# Changes to an antibody Fv against YtxJ

The target is the bacillithiol system redox-active protein YtxJ from Membranihabitans.

Target sequence: MKNIKELQSTEDLDLLIERSKEKPQIIFKHSTSCSISAFVKNRVYKQLKSDSQDLDFNYLDLIQYRNISNLIADRFQVIHESPQIIVVSKGQSIYNASHLDISMDALPVVLEKIS

Starting Fv, with VH and VL each numbered sequentially: VH: QVQLQESGAELVRPGASVKLSCKASGYTFTESGMNWVKQRPGQGLEWIGNIDFYYEITNYNQKFKDKATLTVDKSSNTAYIQLSSPTSEDSAVYYCTRVRSTQGYWGQGTTLTVSA VL: DIQLTQSPALMSASPGEKVTMTCSASSSVSNIYWYQQKPRSSPKPWIYLKSNRASGVPARFSGSGSGTSYSLTISSMEAEDAATYYCQQSTLPPPTFGGGTKLELK

Nothing here is measured in an assay: all structures and effects on binding are a model's predictions.

## VL Tyr33Trp

Q: How does predicted affinity respond to VL Tyr33Trp?

A: It falls sharply below that of the starting design. VL Tyr33, in CDR-L1, rests against target Ile79, whereas tryptophan leaves the Fv without a reliable placement. The larger ring may not fit there.

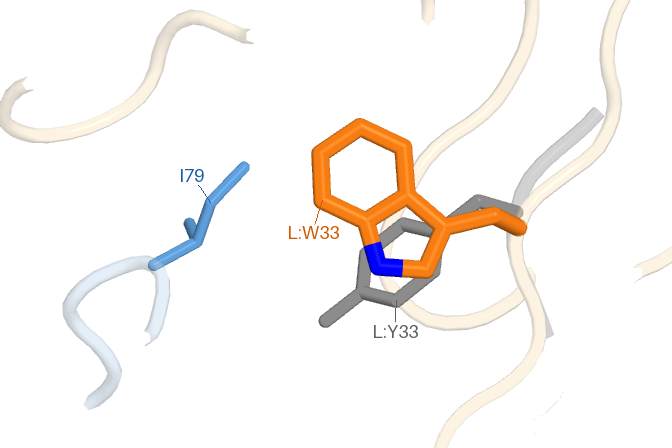
VL Tyr33Trp beside target Ile79, with the old side chain gray, the new one orange and the target blue. In every panel, a dashed line is a polar contact in that particular model; the text goes by what most predictions agree on, which may be fewer bonds.

## VH Ser101Tyr

Q: Is VH Ser101Tyr predicted to make a poorer binder than the running best?

A: No, a better one is predicted, and it becomes the running best. Both residues at this CDR-H3 position hydrogen-bond through their backbone to target Asp74 and His80. Tyrosine trades serine's hydrogen bond to target Asn70 for packing against Asn70 and His80 and another hydrogen bond to His80. Its ring probably covers surface that serine cannot reach.

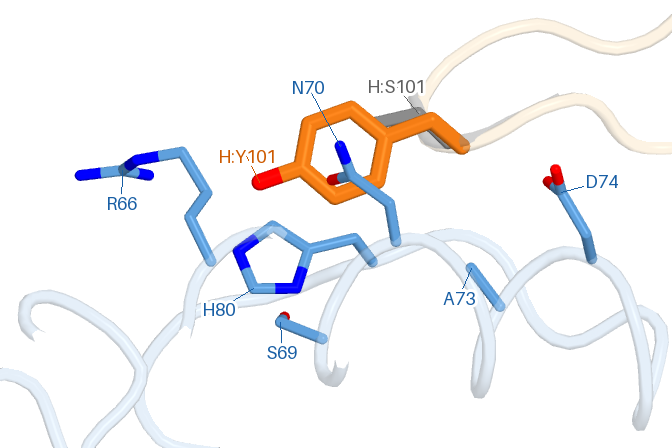
VH Ser101Tyr among target Arg66, Asn70, Asp74 and His80.

## VL Ser30Tyr

Q: True or false: VL Ser30Tyr would outperform the running best in modelled binding?

A: False, it is predicted to underperform badly. VL Ser30, in CDR-L1, lies against target Ala97 and hydrogen-bonds to Asp101 and the Ser98 backbone. Tyrosine yields no dependable pose, suggesting too little room for a ring.

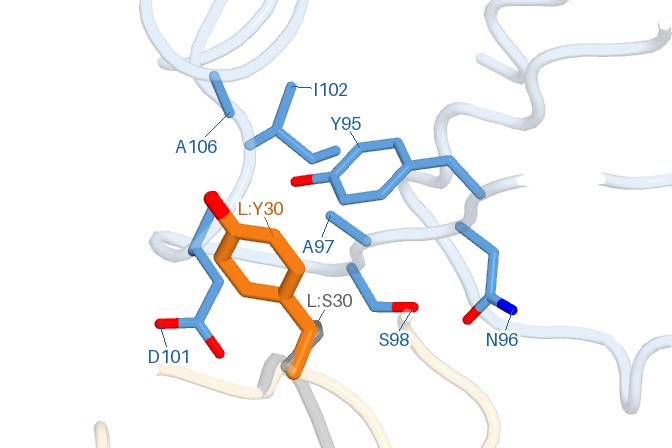
VL Ser30Tyr overlaid on the earlier pose, near target Ala97, Ser98 and Asp101.

## VH Gly33Gln

Q: Gain, loss or no change from VH Gly33Gln?

A: A large predicted loss. VH Gly33, in CDR-H1, shares a backbone hydrogen bond with target Asp74. With glutamine the docking becomes uncertain, perhaps because a side chain obstructs so close an approach.

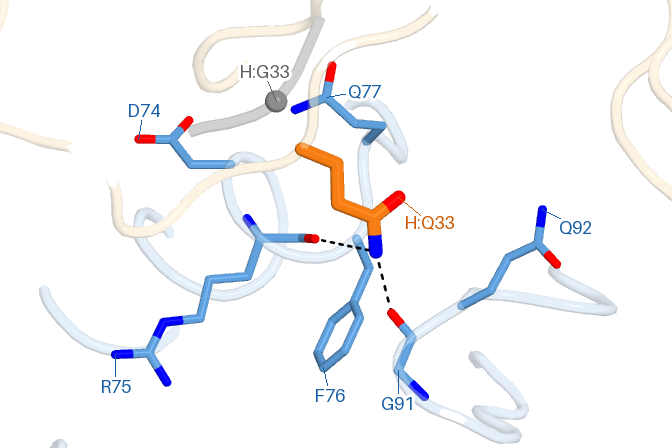
VH Gly33Gln near target Asp74, Arg75 and Gln77.

## VL Ser30Arg

Q: What's the likely effect of VL Ser30Arg?

A: Likely a heavy loss in predicted binding. Serine's hydrogen bonds to target Ser98 and Asp101 give way to a complex the model cannot settle. Arginine could in principle pair with Asp101, but seems too long for this spot.

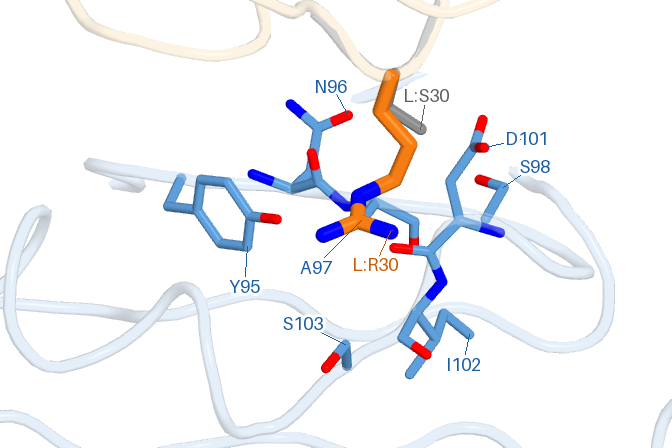
VL Ser30Arg overlaid on the earlier pose, near target Ala97, Ser98 and Asp101.

## VH Arg100Gln + VL Lys50Ile

Q: What happens to predicted affinity with VH Arg100Gln + VL Lys50Ile?

A: It drops steeply. VH Arg100, in CDR-H3, forms a salt bridge with target Asp74, which glutamine only grazes. VL Lys50, in CDR-L2, pairs with target Asp101 and leans on His99, while isoleucine holds no lasting contact. New packing between VH Ile57 and target Gln92 does not compensate. Losing two charge pairs is the likely cause, though their shares cannot be separated.

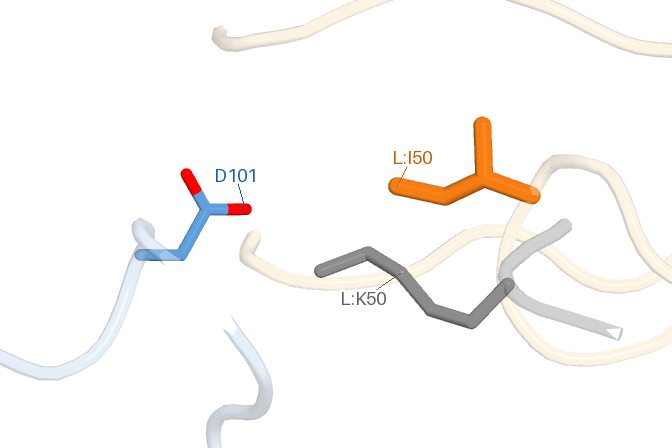
VL Lys50Ile near target Asp101, with the old binder overlaid on the new pose.

## VL Lys50Tyr

Q: Is the VL Lys50Tyr design expected to bind more poorly than the running best?

A: Yes, it is a poorer binder in the prediction. Tyrosine loses the salt bridge to target Asp101 and only brushes His99. With VH Arg100 still present, this suggests that the lysine's charge matters in itself.

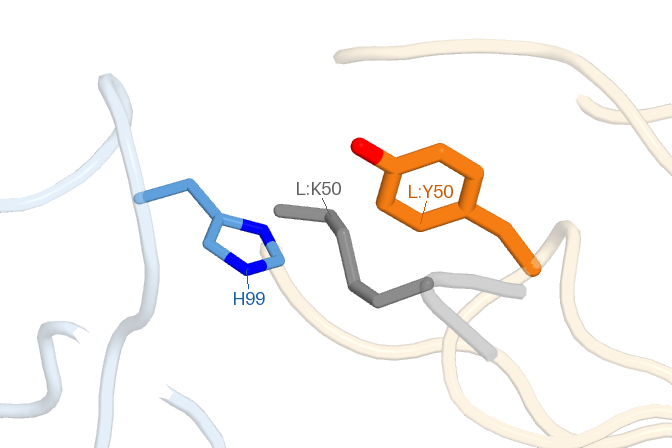
VL Lys50Tyr near target His99, with the old binder overlaid on the new pose.

## VL Pro93Ser

Q: True or false: VL Pro93Ser would beat the running best in computed binding?

A: True, by a wide predicted margin, and the change is carried forward. In CDR-L3, serine keeps proline's packing against target Ile94 and adds a backbone-to-backbone hydrogen bond with it. VH Ile57 also gains contact with target Gly91. Proline lacks an amide hydrogen, so replacing it plausibly lets the loop pair with this target strand.

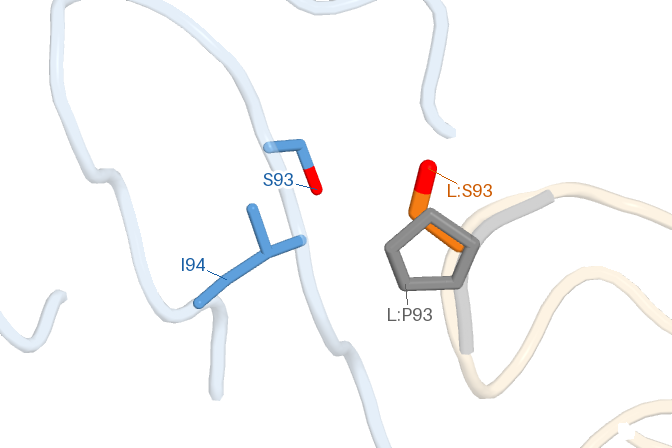
VL Pro93Ser beside target Ser93 and Ile94.

## VH Asp52Gly

Q: Does VH Asp52Gly bring a gain, a loss or no change?

A: A large computed loss. VH Asp52 hardly reaches target Arg75, yet with glycine no convincing complex emerges. The contacts do not explain this, although glycine might loosen CDR-H2.

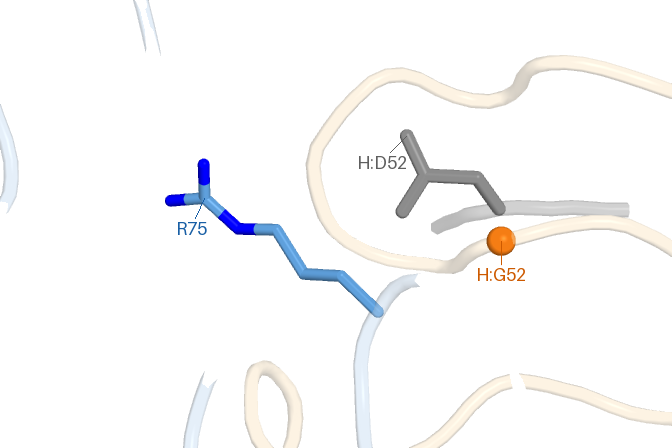
VH Asp52Gly overlaid on the earlier pose, near target Arg75.

## VL Ser30Asn

Q: What is VL Ser30Asn likely to do?

A: It likely weakens binding, by the model's estimate. Asparagine still touches target Ala97 and Asp101, but exchanges serine's hydrogen bonds to Ser98 and Asp101 for one to the Asn96 backbone. Added packing of VH Tyr55 against target Asp14 and Arg75 does not offset this. Serine's short hydroxyl appears better placed than an amide.

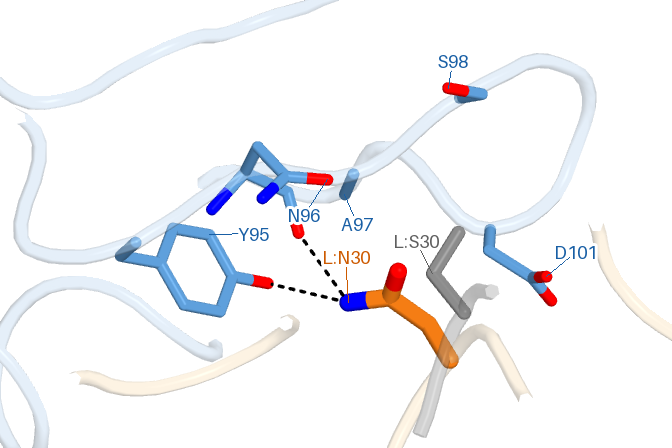
VL Ser30Asn with target Asn96, Ala97, Ser98 and Asp101.

## VL Ser30Lys

Q: How does predicted affinity move with VL Ser30Lys?

A: It falls a long way. Serine fits against target Ala97, Ser98 and Asp101, while the lysine design has no trustworthy pose. As with arginine, length seems to outweigh complementary charge.

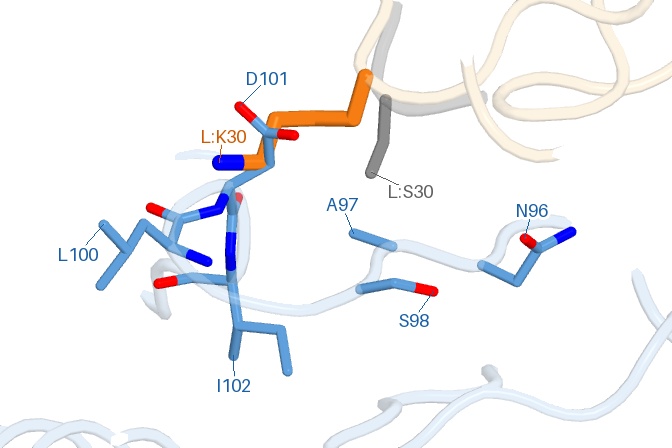
VL Ser30Lys overlaid on the earlier pose, near target Ala97, Ser98 and Asp101.

## VH Tyr54Arg + VL Leu49Asn

Q: Does VH Tyr54Arg + VL Leu49Asn make a poorer predicted binder than the running best?

A: No, it makes a better one in the model, and both changes are kept. In CDR-H2, arginine replaces tyrosine's packing against target Arg75 with a salt bridge to Asp14, though it sits near the like charge of Arg75. In CDR-L2, asparagine retains leucine's contact with target Glu81 and adds a hydrogen bond. Both plausibly suit their acidic partners, but neither can be credited alone.

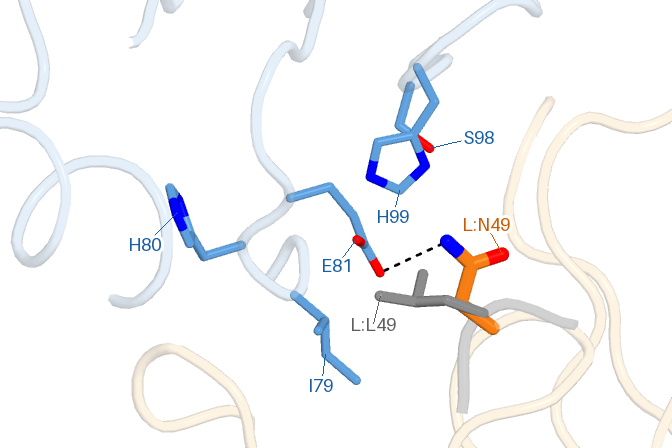
VL Leu49Asn near target Ile79, His80 and Glu81.

## VL Ser90Gly

Q: True or false: VL Ser90Gly would outdo the running best in predicted binding?

A: False, the two roughly tie in the model, and serine stays. This CDR-L3 residue bonds to target Asn96 through its backbone, which glycine does too, so the side chain seems to matter little. VL Leu92 loses contact with target Lys113 at no evident cost.

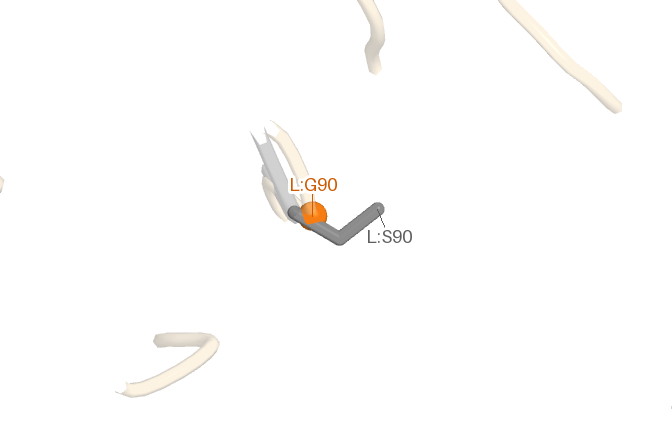
VL Ser90Gly, with no target residue close enough to be drawn.

## VH Gly33Leu

Q: Gain, loss or no change from VH Gly33Leu?

A: A large loss in predicted binding. Leucine meets target Arg75, the backbone bond to Asp74 disappears, and the Fv shifts. VH Asn50, Asp52 and Tyr55 gain polar contacts with target Gln92, Arg75 and Lys21 respectively, but VH Glu31 loses its hold on target Leu71 and Arg75. As with glutamine, bulk here appears incompatible with the original fit.

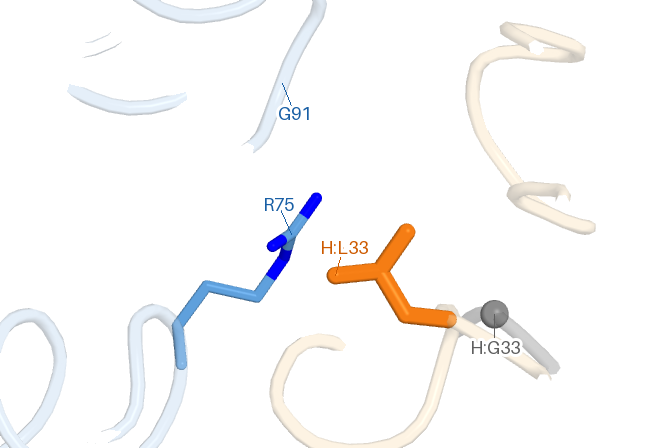
VH Gly33Leu near target Arg75 and Gly91, with the old binder overlaid on the new pose.

## VL Tyr33Asp + VL Thr91Asn

Q: What's the likely effect of VL Tyr33Asp + VL Thr91Asn?

A: Likely a loss in computed binding. Aspartate keeps little of tyrosine's contact with target Ile79. In CDR-L3, asparagine adds hydrogen bonds to target Asn96 but gives up threonine's packing against Tyr95. VL Asn31 also loses its bond to target Asn96, and VL Leu92 its contact with target Lys113. Lost nonpolar packing may outweigh the new bonds, though either change could be responsible.

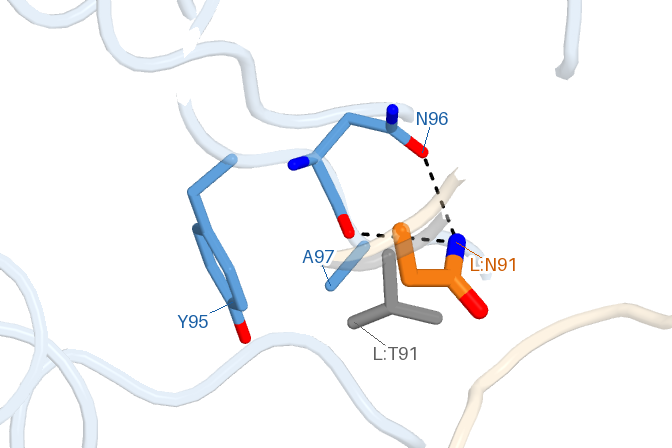
VL Thr91Asn beside target Tyr95, Asn96 and Ala97.

## What the predictions favor

The best design carries VH Tyr54Arg + VH Ser101Tyr + VL Leu49Asn + VL Pro93Ser. It is predicted to bind far better than the starting Fv, with a confidently modelled interface.

Final sequence: VH: QVQLQESGAELVRPGASVKLSCKASGYTFTESGMNWVKQRPGQGLEWIGNIDFRYEITNYNQKFKDKATLTVDKSSNTAYIQLSSPTSEDSAVYYCTRVRYTQGYWGQGTTLTVSA VL: DIQLTQSPALMSASPGEKVTMTCSASSSVSNIYWYQQKPRSSPKPWIYNKSNRASGVPARFSGSGSGTSYSLTISSMEAEDAATYYCQQSTLSPPTFGGGTKLELK

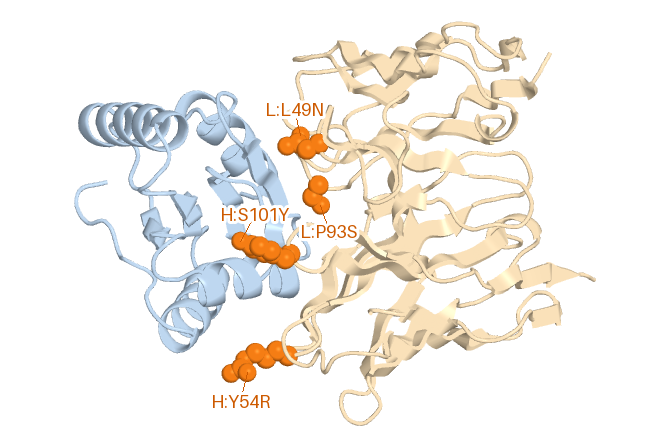
The final complex, with the target pale blue, the binder pale orange and the changed side chains as orange spheres.

Along target Asn70 to Glu81, the predictions favor glycine at VH 33 for a close backbone approach, and tyrosines at VH 101 and VL 33 against target His80 and Ile79. Along the target strand containing Ile94 and Asn96, they favor backbone hydrogen bonds from CDR-L3, with serine over proline at VL 93 and either serine or glycine at VL 90.

Target Asp101 is best served by a small hydroxyl at VL 30 and a positive charge at VL 50. Arginines at VH 54 and VH 100 and asparagine at VL 49 complement target Asp14, Asp74 and Glu81 respectively, though that evidence comes only from paired changes.

The predictions disfavor larger side chains at VH 33 or VL 30, tryptophan at VL 33, glycine at VH 52, and removing the salt bridge from VL Lys50. Extra contacts seem to help only when the existing close fit survives.